# Side-Chain Requirements for a Nanobody Against a TfoX Family Protein

The site considered here, on a TfoX family protein from Neisseriales, poses a problem of mixed chemistry. Its largely helical surface places aromatic rings close to several carboxylates, so a binder must cover nonpolar surface without leaving nearby charges cut off from water and unpaired. All structures and binding effects described here come from computation, and none is an experimental finding.

Target sequence: MSRDNGFKEYILNDVLVHLGNIRARAMFSGYGIYWHDAFVALIAEGELYAKANADLKVKYSALGCHPFSYAKSDGKITEMNYMSVDEASLEDPRMIKARFEEALDVALQAPKKPSRKINKKPKLK

Starting nanobody (VHH) sequence: DVQLQESGGGLVQAGGSLRLSCAASGSISSFYPMGWWRQAPGKEREFVARIYNNGRTYLADSVKGRFTISIDSAENTLALQMNRLKPEDTAVYYCFAYLRRRYWGQGTQVTVSS

Predicted complex (target, then binder):
């Protein structure tokens, strides 16, 4: 297991330098990034990924970003709720802050296991 | 401290090519990432290209398909190959490199005449 410590330092100390309350933790072969104590982003395989709900996945896919994913046993690809950060954002403090604000909003609004509410389904009527 | 020195700038006609080089005072493999920015008169510095130590590259949309960024380990240099140059590519081009902080070169002038 190896981590790209140089990329992590670049992200934390150059790209994100203007954001307060950023922390990183080692995770397997990458890093998890916390902003205001919420897990908002991760670094894997030399790329930065930010937390994204379904709407943000559509938005960033249209901009050429891709989801963080990994292969399960049997070769099936599992897609996570994180989208790569566009390279233009890495060069602009205003853009990266806005991207991280979107990720923070997702992290603060989404409980980890939403329960499906019992309701009147059409077949019960 | 790290010193970066650009070379290869000059005057070229539109449609022409130039190759910029950036020499570093330390081993170029120690920097992550390296790249190029440019600044036209009266404008803010603009991102051009970045290369990571795993070989992955990114170019700004305005130069994609025309410019190529590479590292020459044998020459210990970062290069920017600029093809199909346009007058709007006229700028001072700056090399940058990251090693615990961002370092900048002094810049080299590229002028593209119509």
């Amino acid at each position: 297991m190896s981590r790209d410590n140089g990329f992590k330092e670049y992200i934390l100390n150059d790209v994100l330098v203007h954001l307060g309350n950023i922390r990183a933790r080692a995770m397997f072969s990458g890093y998890g990034i916390y902003w205001h104590d919420a897990f908002v982003a991760l670094i894997a395989e030399g790329e930065l990924y930010a937390k994204a709900n379904a709407d943000l996945k559509v938005k960033y896919s249209a901009l050429g970003c891709h989801p963080f994913s990994y292969a399960k046993s049997d070769g099936k690809i599992t897609e996570m709720n994180y989208m790569s950060v566009d390279e233009a954002s890495l060069e602009d403090p205003r853009m990266i802050k806005a991207r991280f604000e979107e990720a923070l909003d997702v992290a603060l609004q989404a409980p980890k296991k939403p329960s499906r509410k019992i309701n009147k389904k059409p077949k019960l009527k | 401290d790290v010193q970066l020195q650009e070379s290869g700038g000059g005057l070229v006609q539109a449609g022409g090519s130039l190759r910029l080089s950036c020499a570093a005072s330390g081993s170029i493999s120690s920097f992550y990432p390296m790249g190029w920015w440019r600044q036209a008169p009266g404008k803010e510095r603009e991102f051009v290209a970045r290369i990571y130590n795993n070989g992955r590259t990114y170019l700004a949309d305005s130069v994609k398909g025309r410019f190529t960024i590479s590292i020459d380990s044998a020459e210990n240099t970062l290069a920017l190959q600029m093809n199909r140059l346009k007058p709007e590519d006229t700028a001072v081009y700056y090399c940058f490199a990251y090693l615990r902080r961002r370092y900048w070169g002094q810049g080299t002038q590229v002028t593209v005449s119509s």

Residues are numbered sequentially along each chain, without an antibody numbering scheme. Every candidate is built from and compared with the parent sequence, the best design up to that point.

## The acidic side chains and the aromatic patch

The first candidate is R50->L/R56->W, in the binder's CDR2. Both arginines form salt bridges with target E87. R50 also hydrogen-bonds to the E87 backbone and rests against target L90, while R56 hydrogen-bonds to the backbone of target G46. For this variant, the predicted affinity declines. No reliable pose emerges, plausibly because two nonpolar side chains cannot replace the charge pairing around E87.

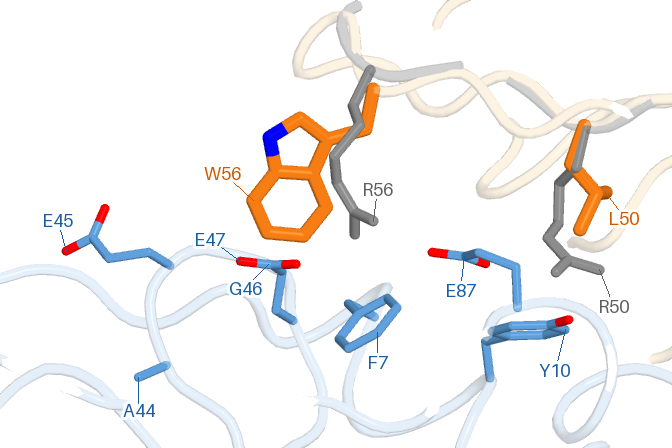
R50->L/R56->W laid onto the parent pose near target G46 and E87, with old side chains in gray, new ones in orange and target residues in blue. Each close-up shows one of several predicted models, with close polar atoms joined by dashes; only those that persist from model to model count as bonds in the text.

Y32->V/Y98->F changes two binder tyrosines. Y32, in CDR1, hydrogen-bonds to target D4 and lies against G6 and F7. Y98, in CDR3, hydrogen-bonds to the backbone of target E9 and contacts E9, Y10 and D14. Checked in silico, the pair looks like a large upgrade, and it becomes the parent sequence. V32 and F98 keep the packing and give up both hydrogen bonds. This suggests that the helix rewards nonpolar contact more than those bonds, although neither substitution can be credited alone.

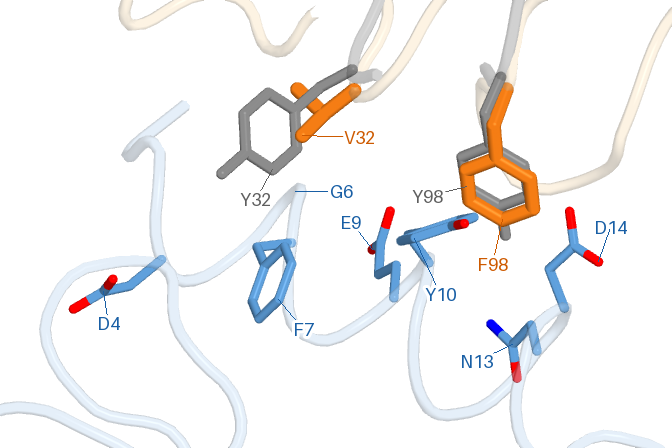
Y32->V/Y98->F beside target D4, G6, F7, E9, Y10 and D14.

V32->T/R102->Y alters the valine over target G6 and F7 and the CDR3 arginine paired with target D14. This variant is predicted to bind far less tightly than the parent sequence, and it has no dependable pose. Threonine brings a hydroxyl to a nonpolar contact and tyrosine cannot form the salt bridge, so either could be responsible.

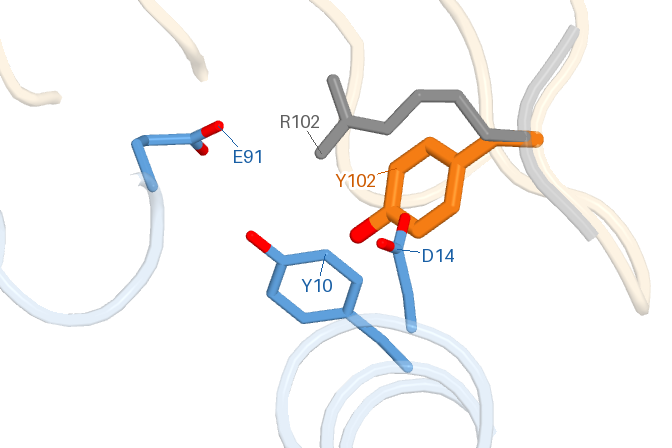
R102->Y laid onto the parent pose near target Y10, D14 and E91.

V32->S/R56->M/R102->K changes the same two positions along with the arginine that links target G46 and E87. If these substitutions are made, predicted binding goes down sharply, and the nanobody cannot be placed with confidence. Lysine preserves the charge at 102, but its effect cannot be separated from the smaller side chain at 32 or the missing charge at 56.

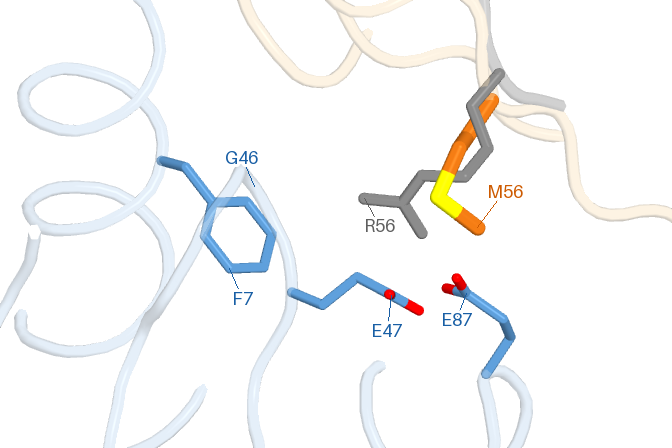
R56->M laid onto the parent pose near target F7, G46 and E87.

## The CDR2 rings

Y52->F removes the hydroxyl from a binder ring that touches target F7 and hydrogen-bonds to E87. The predicted affinity improves, and the substitution is carried forward. F52 now meets both target F7 and Y10. Elsewhere, binder Y58 gains contact with E91 and F98 with N13, while R50 loses L90. A wholly nonpolar ring probably settles better against the two target aromatics, and E87 still has arginine partners.

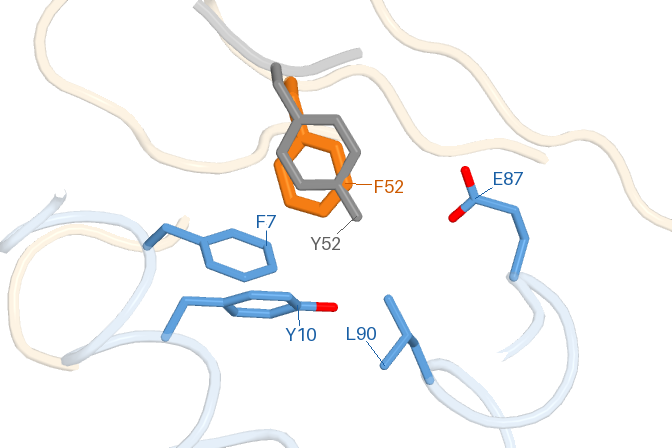
Y52->F among target F7, Y10, E87 and L90.

Y58->N shrinks a binder side chain that spans target E87, A88 and E91. In silico, this looks like a large downgrade. N58 touches and hydrogen-bonds to E87 but reaches neither of the other two residues, and binder R56 loses its salt bridge to E87. The ring may therefore both cover the helix and support the neighbouring charge pair.

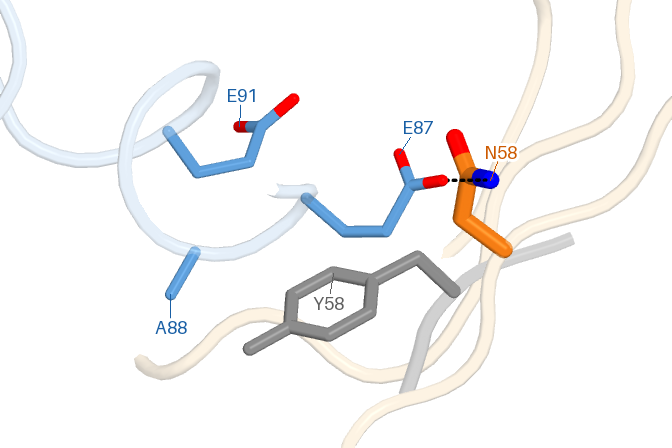
Y58->N facing target E87, A88 and E91.

Y58->F takes only the hydroxyl from the same tyrosine. This variant is expected to bind about as tightly as the parent sequence, which is retained. F58 keeps target E87 and A88 but not E91, implying that the ring matters more than the hydroxyl.

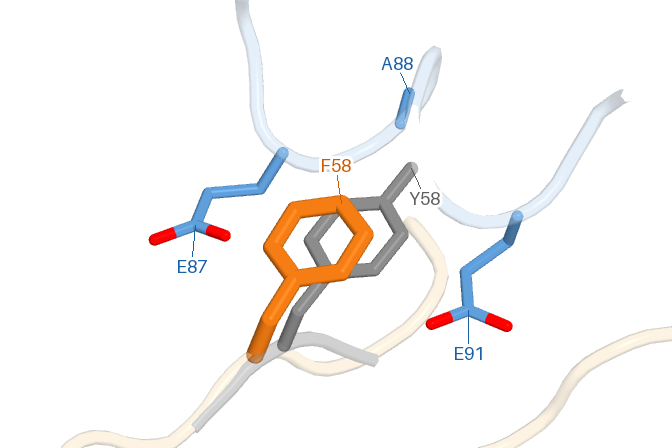
Y58->F facing target E87, A88 and E91.

## CDR1 and CDR3 along the N-terminal helix

In S30->K/V32->Y/T57->S, binder S30 has no persistent target contact, V32 covers G6 and F7, and T57 in CDR2 only grazes E87. With these substitutions, predicted binding goes down. Y32 touches the same residues as valine without recovering its original bond to D4, and neither K30 nor S57 engages the target steadily. The contacts offer no clear explanation.

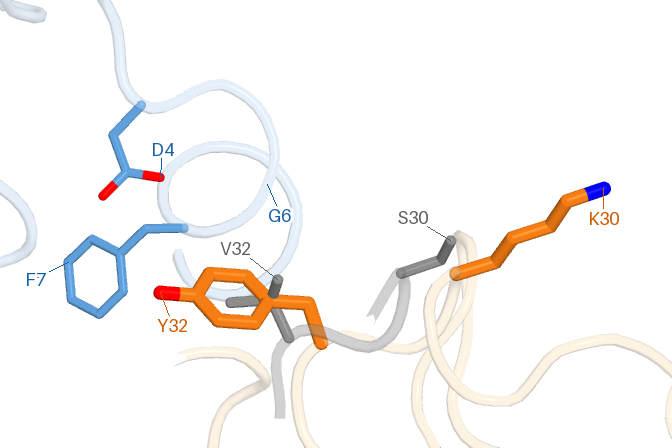
S30->K and V32->Y near target D4, G6 and F7.

F98->H puts a polar ring where the binder lies across target E9, Y10, N13 and D14. The computed affinity holds steady, and F98 stays. H98 keeps all but the N13 contact, while the backbone of binder R100 gains a hydrogen bond to N13. A flat ring of either kind seems to suit this partly polar surface.

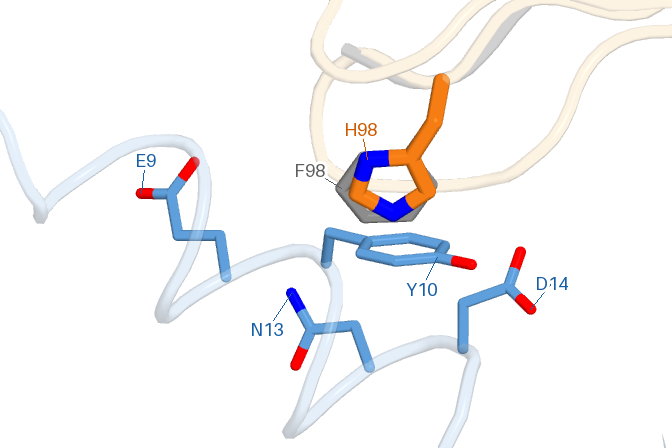
F98->H against target E9, Y10, N13 and D14.

V32->Y/T57->S again changes the valine over target G6 and F7 and the threonine at the edge of E87, this time keeping S30. The calculation points to a downgrade. Y32 touches only F7, S57 makes no lasting contact, and binder Y58 loses E91. The lysine is thus not needed for a decline.

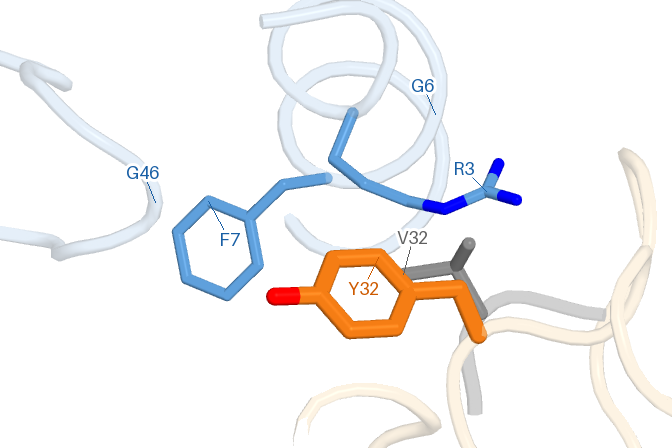
V32->Y near target R3, G6 and F7.

S30->K/V32->Y changes the non-contacting serine and the same valine, keeping T57. This variant is predicted to bind less tightly than the parent sequence. Y32 contacts target G6 and F7, and K30 finds no steady partner. V32->Y is common to all three related candidates, which suggests that the larger ring fits poorly in this version of the loop.

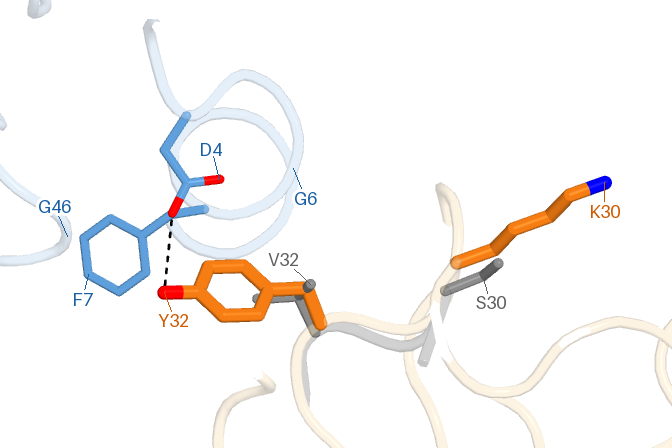
S30->K/V32->Y near target D4, G6 and F7.

V32->Y/P33->A/T57->S combines the changes at 32 and 57 with replacement of the CDR1 proline that rests on target Y10. When these are made together, predicted binding goes up, and all three enter the parent sequence. A33 keeps Y10, Y32 extends across G6, F7 and Y10, and S57 grazes E87. Binder R50 loses its bond to the E87 backbone, and Y58 loses E91. Because V32->Y/T57->S fared worse than the same parent, the difference lies with P33->A. Removing the proline may give the tyrosine room or backbone freedom to lie along the helix.

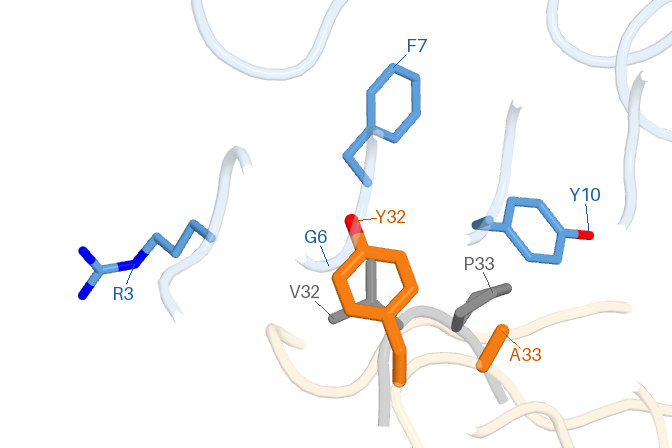
V32->Y and P33->A against target G6, F7 and Y10.

## The CDR2 face and its flanking loops

R50->I/S57->G/F98->Y affects an arginine now paired with both target E87 and E91, a serine at the margin of E87, and the ring across E9, Y10, N13 and D14. The predicted affinity declines steeply, and no trustworthy pose remains. Leaving two carboxylates without R50 is a plausible cause, though the flexible glycine and restored hydroxyl may contribute.

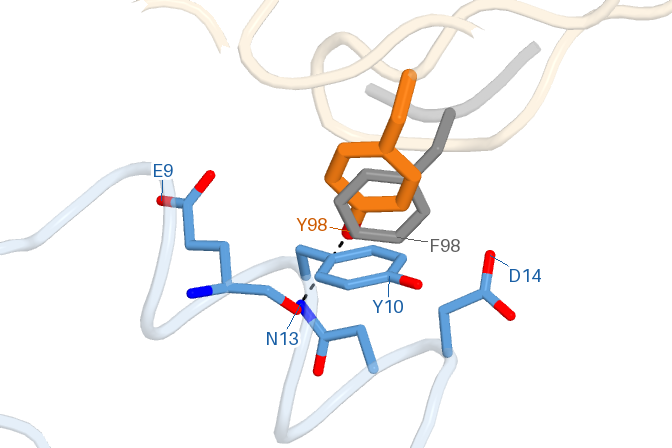
F98->Y near target E9, Y10, N13 and D14.

Y58->W enlarges the binder ring over target E87 and A88. Checked in silico, it makes no appreciable difference, so Y58 remains. W58 touches the same two residues, and binder R102 adds packing against D14. The position appears to accept any of the large aromatics without rewarding extra size.

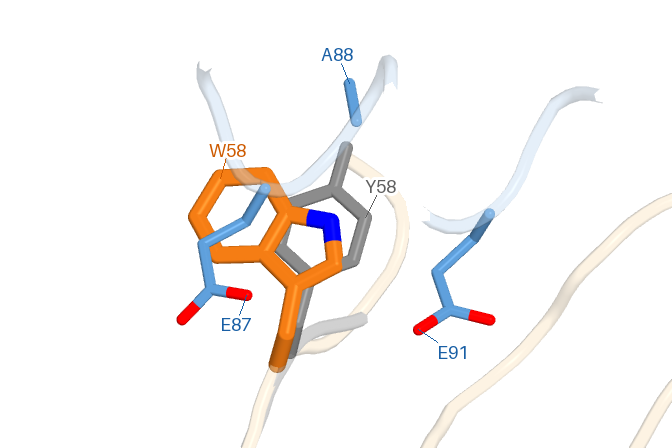
Y58->W facing target E87, A88 and E91.

F52->L/Y58->F changes the binder rings over target F7 and Y10 and over E87 and A88, respectively. The variant is expected to bind less tightly than the parent sequence. Both new residues keep those partners, but binder Y32 trades F7 and Y10 for E9. Since Y58->F was neutral in an earlier parent, leucine is the likelier cause, perhaps because it lacks a flat face for the target aromatics.

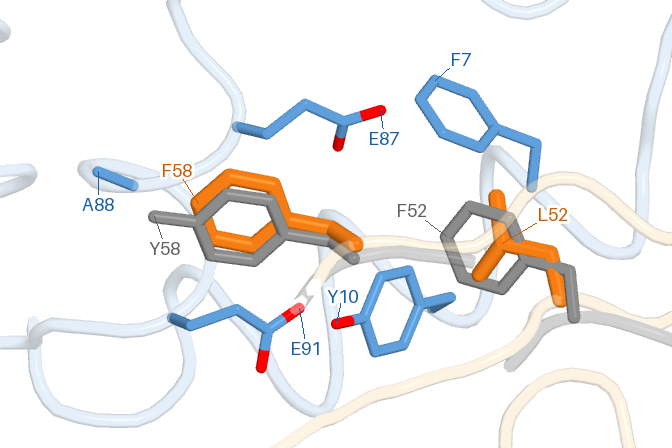
F52->L/Y58->F beside target F7, Y10, E87 and A88.

R56->N/F98->Q replaces the arginine between target G46 and E87 and the ring spanning E9 to D14. With both amides in place, predicted binding goes down sharply and the pose becomes uncertain. A salt-bridging charge and a broad packing surface disappear together, so their shares are unknown.

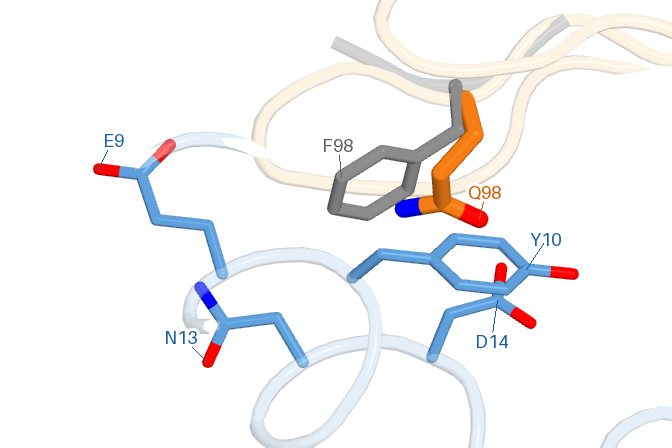
F98->Q laid onto the parent pose near target E9, Y10, N13 and D14.

Y32->L/R56->L/Y58->H changes the binder's contacts with target G6, F7 and Y10, with G46 and E87, and with E87 and A88, respectively. The predicted affinity falls far below that of the parent sequence, and no credible pose is found. The loss of R56 is a recurring suspect, but two rings also change.

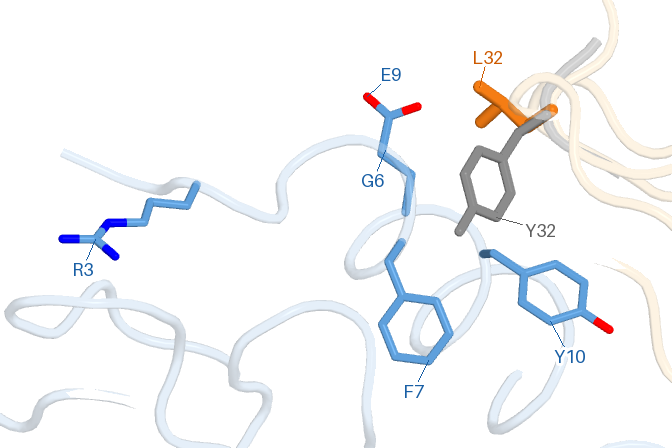
Y32->L near target G6, F7, E9 and Y10.

## What the target asks of a binder

The best design overall comes from the V32->Y/P33->A/T57->S candidate. It differs from the start by P33->A/Y52->F/T57->S/Y98->F, has a confidently modelled interface, and is predicted to bind far more tightly.

Final sequence: DVQLQESGGGLVQAGGSLRLSCAASGSISSFYAMGWWRQAPGKEREFVARIFNNGRSYLADSVKGRFTISIDSAENTLALQMNRLKPEDTAVYYCFAFLRRRYWGQGTQVTVSS

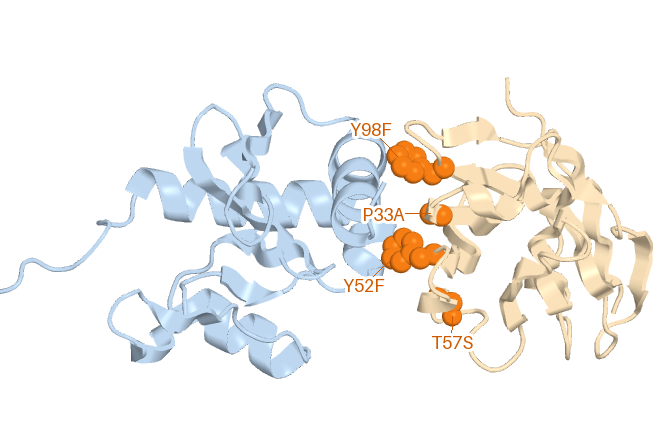
The final complex, with the target in pale blue, the binder in pale orange and side chains that differ from the start as orange spheres.

Along the target's N-terminal helix, the predictions favor close packing over added hydroxyl bonds. Binder position 52 does best with phenylalanine against target F7 and Y10, and position 98 takes phenylalanine or histidine. Positions 32 and 33 should be chosen together: valine is preferred beside proline, whereas tyrosine does well beside alanine. Over target E87 and A88, binder position 58 calls for a large aromatic, with tyrosine, phenylalanine and tryptophan performing similarly.

Around this packing, the predictions favor complementary charge. Binder R50 pairs with target E87 and E91, R56 with E87 and the G46 backbone, and R102 with D14. The final model also pairs binder R100 with target E9 and framework E44 with target R94, and sets framework F47 against E91, although none of these three positions is varied.

The changes to avoid are a small polar residue at 58, probably leucine at 52, and replacement of R50, R56 or R102. None of these arginines is changed alone, but every candidate that replaces one loses both predicted affinity and a well-defined pose.